User: The target is an integron-associated effector binding protein domain-containing protein from Listeriaceae.

Target sequence: MAFEIVELKKETFTGNKVEIPEFDPQKGFGPMSEIKAAAYTNFATNEKDYVGINASLDGLQYYIVASVNSESGDTTFDIPEGKYAKFVTSETDRPALDGFIGASYGEVSQSDTVGIAGSFNLEDLREVDFTLYIPVVSK

Starting minibinder: RRRRRDDDDDDDDDDLRGLTWALYYLIGYLKEQIEDTDDPEEREALRRRLERYTRILERARRRR

This is the structural model for those sequences.
Amino acid sequence: MAFEIVELKKETFTGNKVEIPEFDPQKGFGPMSEIKAAAYTNFATNEKDYVGINASLDGLQYYIVASVNSESGDTTFDIPEGKYAKFVTSETDRPALDGFIGASYGEVSQSDTVGIAGSFNLEDLREVDFTLYIPVVSK
Amino acid sequence: RRRRRDDDDDDDDDDLRGLTWALYYLIGYLKEQIEDTDDPEEREALRRRLERYTRILERARRRR
Repeated sequence: MAFEIVELKKETFTGNKVEIPEFDPQKGFGPMSEIKAAAYTNFATNEKDYVGINASLDGLQYYIVASVNSESGDTTFDIPEGKYAKFVTSETDRPALDGFIGASYGEVSQSDTVGIAGSFNLEDLREVDFTLYIPVVSK
Repeated sequence: RRRRRDDDDDDDDDDLRGLTWALYYLIGYLKEQIEDTDDPEEREALRRRLERYTRILERARRRR
């Protein structure tokens, strides 16, 4: 299936992170989905202007709930300018969203034109539908 | 057709720590595809991909 490639400008987000435990194949995405849902509830306090960022930092995996409008939090994360694979879904259930992200990586991994890049992906929660941005490089 | 040649021990192209989220999601995706696939040959091919990505992720974790 085809997916859209977009160029994003650099954005800086400030907020809070939680560590995601190492993937356990027997449990699948469930433990991560629970942690992410709780993190969003706890950290996105005022407006629907927050994003989720799945990032690898210092060898650990984190979910960052952050905003361009926040000046406080334990983490600042810069989304670099560059090319991203864009995926959109109307799913709202956290486990379904993580399954959607998995399928999205499946599609990019089979592309003849781009490869997966970067140490993160962006869950843009500010829009009506959930939008995922996966950084890519041209082949 | 061979498996991806440049993935078999590809330390030069990637920061292994930086790819852990991709591997995390790909592994979970492959597990679901294996459960949903009825063709034994396709299922076995998916299991081999899953095993390879799992080894890559384990190597990334061992690097601190």

Model: Every structure and every effect on binding here is a computational prediction, not a measurement.

User: Is binding to the target diminished in the binder's Y25->V variant?

Model: Yes, predicted binding is diminished. Y25, on the binder's second helix, lies against target F29, M32, D98, I101, G102 and Y105 and hydrogen-bonds to K36 and D98. The valine variant cannot be placed reliably, so its contacts are unknown, but valine is probably too short to fill this site. The starting design remains the reference, the best so far, against which the next step is judged.

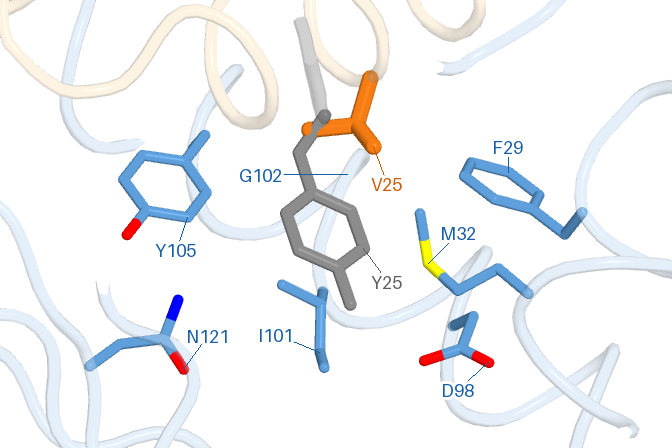
Y25->V near target F29, M32, D98 and Y105, with the old side chain gray, the new one orange and target residues blue. Here and below, any dashes link polar atoms that lie close in one sampled model; the text counts only contacts that most of the models share.

User: Is R61->E likely to hurt the interaction?

Model: No, it is predicted to help, and it enters the reference. This third-helix position trades a salt bridge with target E22 for a contact between like charges, which cannot explain a gain. Meanwhile, binder Y24 leaves target I20, F29 and M32 for E22 and Q61, and gains a hydrogen bond to the F23 backbone. That rearrangement may outweigh the repulsion.

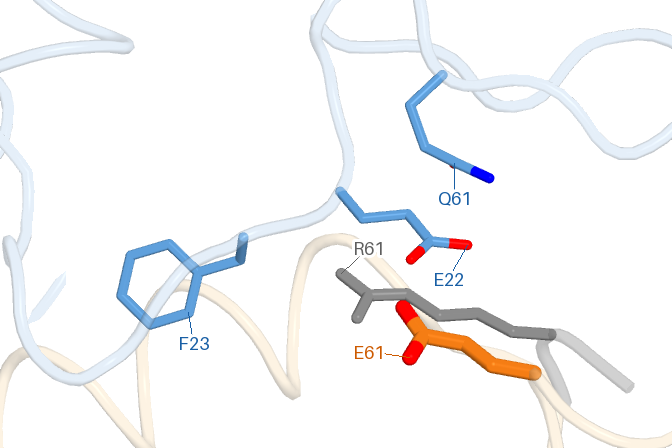
R61->E with target E22, F23 and Q61.

User: Is the L19->W variant a weaker or stronger partner?

Model: Much weaker, by prediction, so leucine stays. In the loop before the binder's second helix, L19 rests against target I116 and A117. Tryptophan gives up those contacts for a hydrogen bond to the target's G118 backbone, and its large ring probably fits poorly here.

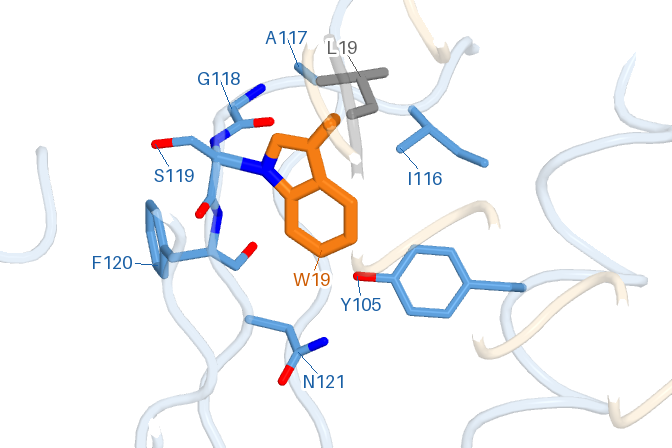
L19->W beside target I116, A117, G118 and S119.

User: Is Y25->L likely to make the binder stickier?

Model: No, it is modelled as far less sticky, and is dropped. Leucine still reaches target F29, M32, D98 and I101, but loses G102, Y105 and the hydrogen bonds to K36 and D98. The binder also shifts, separating its T20 from target Q61 and its W21 from target A55. The site seems to need tyrosine's long ring and hydroxyl, beyond mere hydrophobicity.

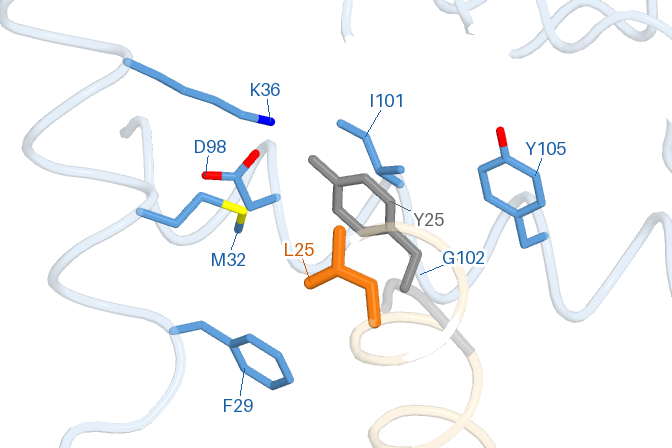
Y25->L among target F29, M32, K36, D98 and Y105.

User: What outcome would you anticipate from L19->N?

Model: A predicted improvement, which is carried forward. In place of leucine's nonpolar contact with target I116 and A117, asparagine hydrogen-bonds to the backbone of A117 and G118. A compact amide appears to suit this exposed backbone better than leucine or the bulky tryptophan.

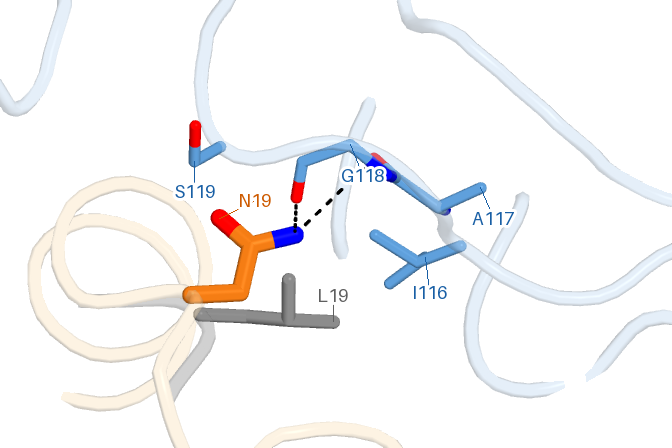
L19->N beside target I116, A117 and G118.

User: Is K31->I + E32->R tolerated without loss of affinity?

Model: Yes, and computed affinity even improves, so both second-helix swaps join the reference. Isoleucine keeps lysine's contact with target P25, plausibly a better match for that nonpolar ring. Binder E32 only grazes target F29, and arginine grazes F29 and G99. Elsewhere, binder D12 gains a salt bridge to target K139. Neither swap can be credited alone.

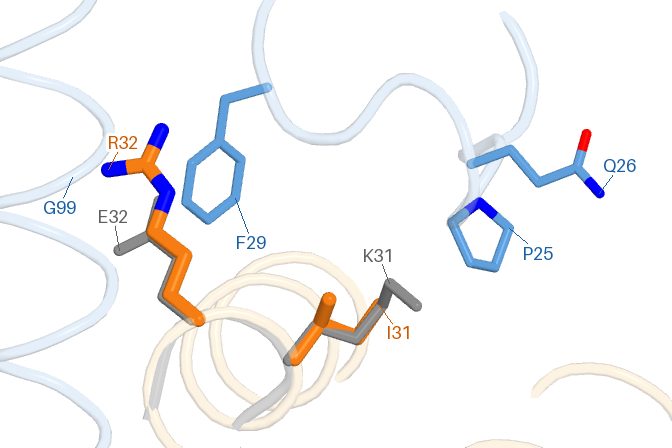
K31->I + E32->R with target P25, F29 and G99.

User: Is binding diminished in the D11->F + D15->L variant?

Model: No, predicted binding is about the same, and the reference stands. On the first helix, D11 has no lasting partner and D15 only brushes target I116. Phenylalanine now meets target K139, and leucine meets G115 and V137, but the added nonpolar contact brings no evident benefit.

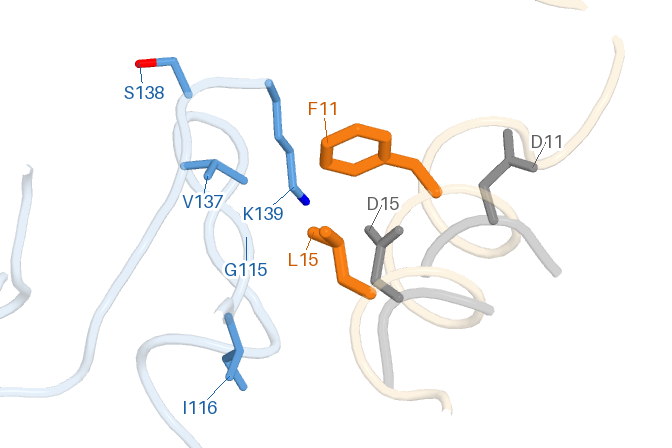
D11->F + D15->L near target G115, V137 and K139.

User: Would I31->V hurt the interaction?

Model: No, it is expected to stay much the same. The shorter valine only skims target P25, where isoleucine sits firmly. Binder D12 loses its salt bridge to target K139, and binder Y24 its hydrogen bond to target F23, so the contacts do not explain the tolerance. The reference keeps isoleucine.

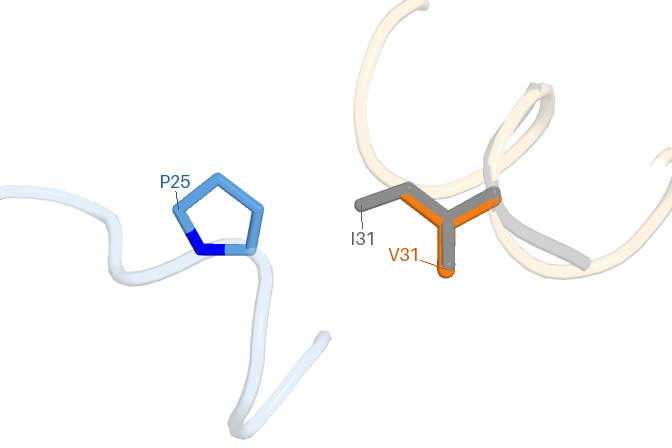
I31->V beside target P25.

User: Is the D15->L + R47->Q variant a weaker or stronger partner?

Model: Neither, in the predictions, so it is set aside. Leucine lightly touches target G115 and I116, little more than aspartate does at I116. Binder position 47, on the third helix, engages the target with neither side chain.

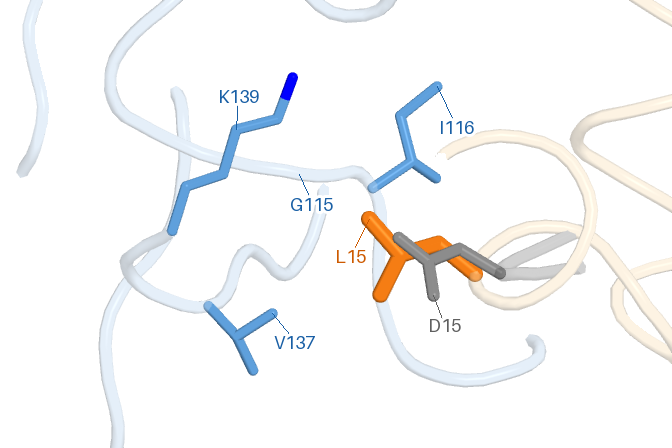
D15->L near target G115, I116 and V137.

User: Is N19->W + E61->D likely to make the binder stickier?

Model: No, it is predicted to be far less sticky, and neither swap is kept. Tryptophan leans on target I116 but forfeits asparagine's hydrogen bonds to A117 and G118, while the shorter aspartate loses target E22. Binder D12, L16 and W21 also lose target K139, I116 and K36, respectively. The earlier L19->W result makes tryptophan a suspect, though this step cannot divide the blame.

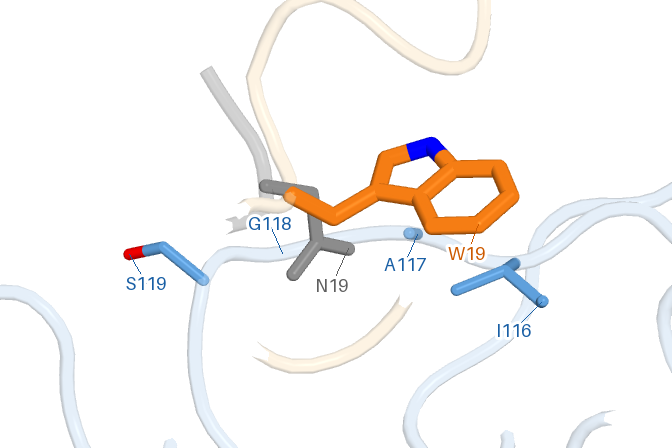
N19->W beside target I116, A117 and G118.

User: What would you anticipate from R62->A?

Model: Essentially no change in computed binding. Neither arginine nor alanine holds a target contact at this third-helix position, and the reference is unchanged.

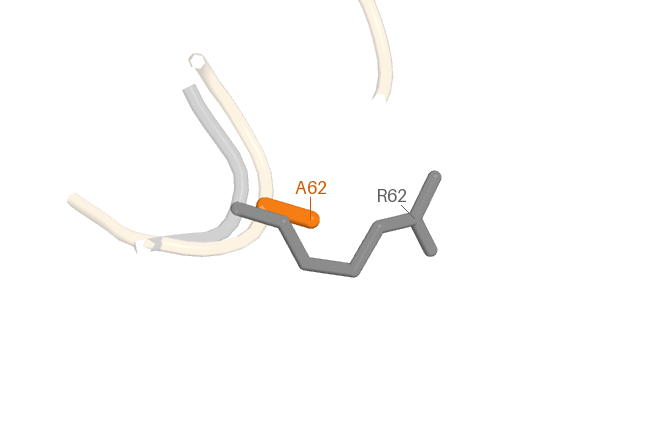
R62->A, with no target residue close enough to draw.

User: Is D15->L + I56->Y tolerated without loss of affinity?

Model: Yes, with predicted affinity about level, so the reference stays. Leucine brushes target I116 as aspartate does, and also V137. Binder position 56, on the third helix, has no consistent target partner before or after.

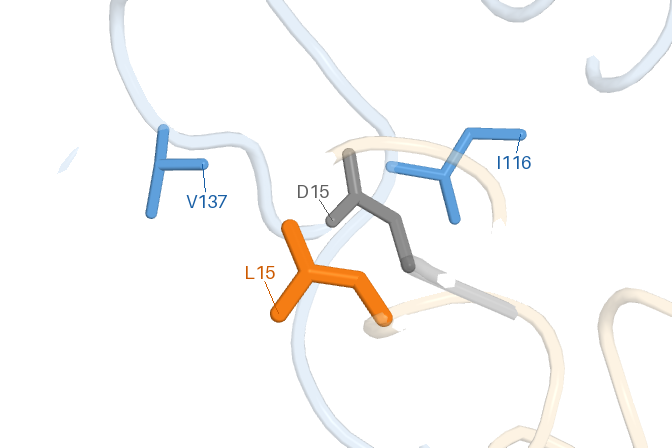
D15->L near target I116 and V137.

User: Is binding diminished in the T20->V variant?

Model: No, modelled binding is about equal, and threonine is retained. Both similarly shaped side chains rest against target Q61 from the start of the second helix, suggesting that threonine's hydroxyl is dispensable.

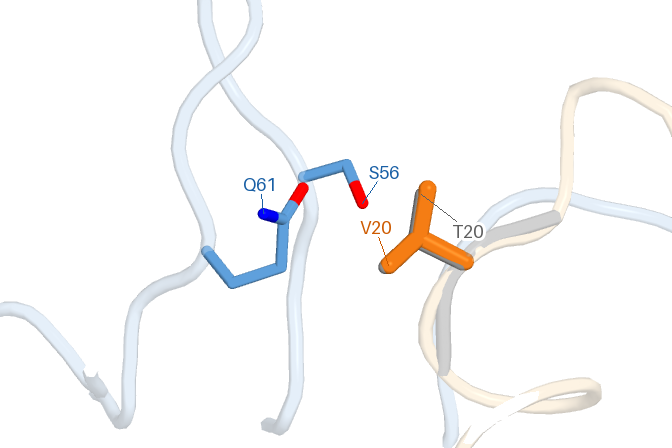
T20->V with target S56 and Q61.

User: Is D12->T likely to hurt the interaction?

Model: No, the predicted interaction hardly changes. The first helix's salt bridge to target K139 gives way to a glancing contact, so that bridge probably contributes little. The reference keeps D12.

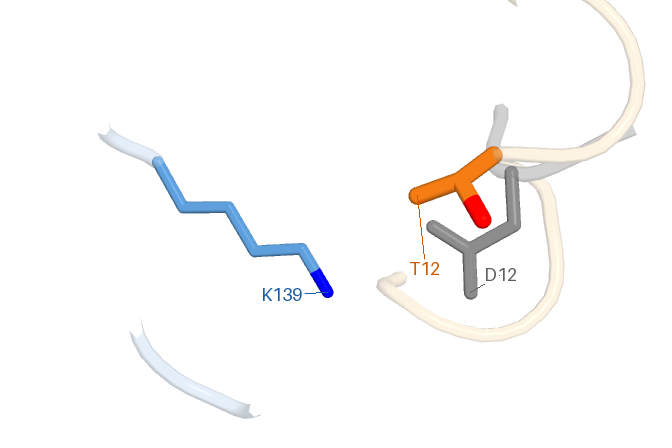
D12->T beside target K139.

User: Does R4->D + L16->I make a weaker or stronger partner?

Model: Apparently neither, as computed, and the pair is not adopted. Binder position 4, in the opening loop, finds no regular target partner with either charge. On the first helix, isoleucine preserves leucine's contact with target I116. Binder L26 picks up target S109, to no clear advantage.

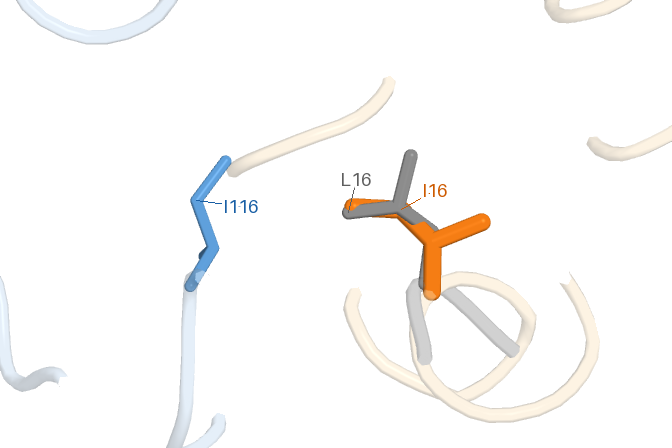
L16->I beside target I116.

User: Is L16->I alone likely to make the binder stickier?

Model: No, predicted binding is essentially unchanged, so leucine stays. Again the contact with target I116 persists and binder L26 reaches target S109, while binder D12 loses its bridge to target K139. Either hydrophobic isomer seems adequate.

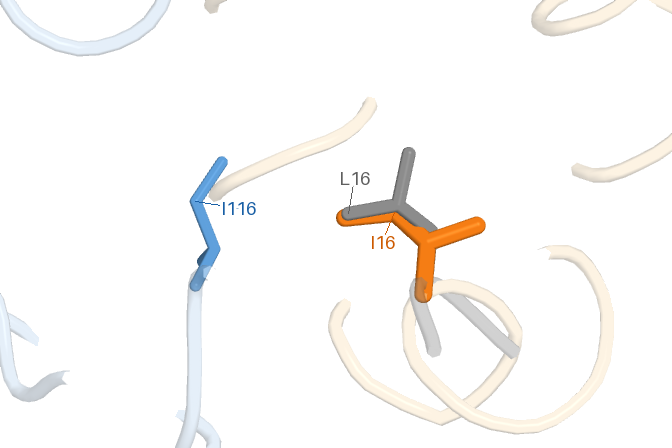
L16->I as a single swap, beside target I116.

User: What outcome would you expect from A45->R?

Model: Practically no predicted change, and it is not carried forward. Neither residue settles against the target from this third-helix position. The bridge from binder D12 to target K139 disappears, again without apparent cost.

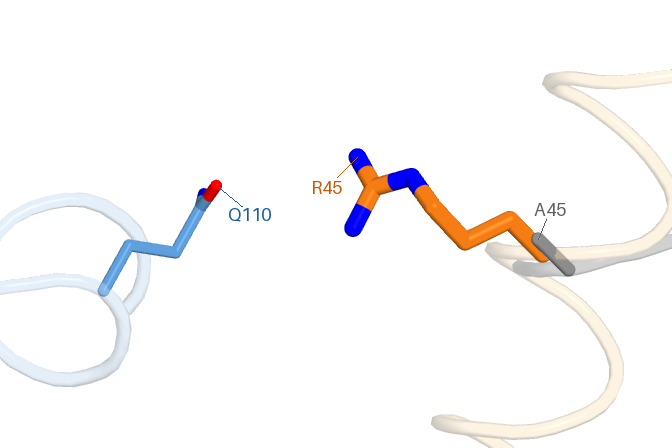
A45->R with target Q110.

User: Is D10->P tolerated without loss of affinity?

Model: Yes, expected affinity is about the same, and the reference holds. Proline can disrupt a helix, but this first-helix position has no stable target contact either way, which may explain the tolerance.

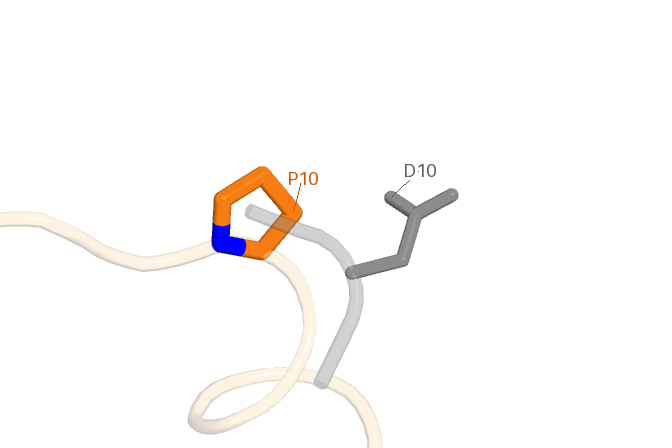
D10->P, with no target residue near enough to show.

User: Which design is best overall, and what does this target want from a binder?

Model: The best carries L19->N + K31->I + E32->R + R61->E. It is predicted to bind far better than the start, with a confidently modelled interface.

Final sequence: RRRRRDDDDDDDDDDLRGNTWALYYLIGYLIRQIEDTDDPEEREALRRRLERYTRILERAERRR

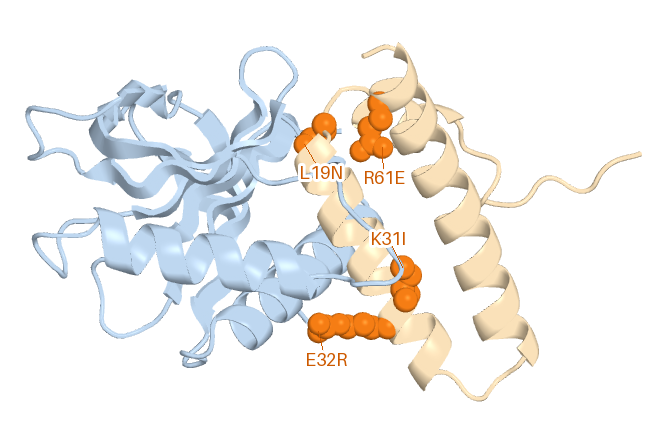
The final complex, with the target pale blue, the binder pale orange and side chains that differ from the start as orange spheres.

The predictions favor an interface carried by aromatic residues on the binder's second helix. Y25 has the clearest support, filling a largely hydrophobic site while hydrogen-bonding to target K36 and D98. Binder W21 and Y24 combine ring contacts with hydrogen bonds to the target backbone at A55 and F23, and binder Y29 covers target G102, A103 and G106, though no swap tests these three.

Around that core, they favor a small polar amide at binder position 19, facing the backbone of target A117 and G118. Leucine or isoleucine serves at 16 against target I116, threonine or valine at 20 against target Q61, and isoleucine or valine at 31 near target P25, both assessed alongside binder R32. Glutamate is preferred to arginine at 61 despite the nearby target E22, possibly through an indirect effect.

The swaps to avoid are smaller aliphatic residues at binder position 25 and tryptophan at 19. Extra hydrophobic residues at 11 and 15, and the changes tried away from the interface, offer no predicted gain.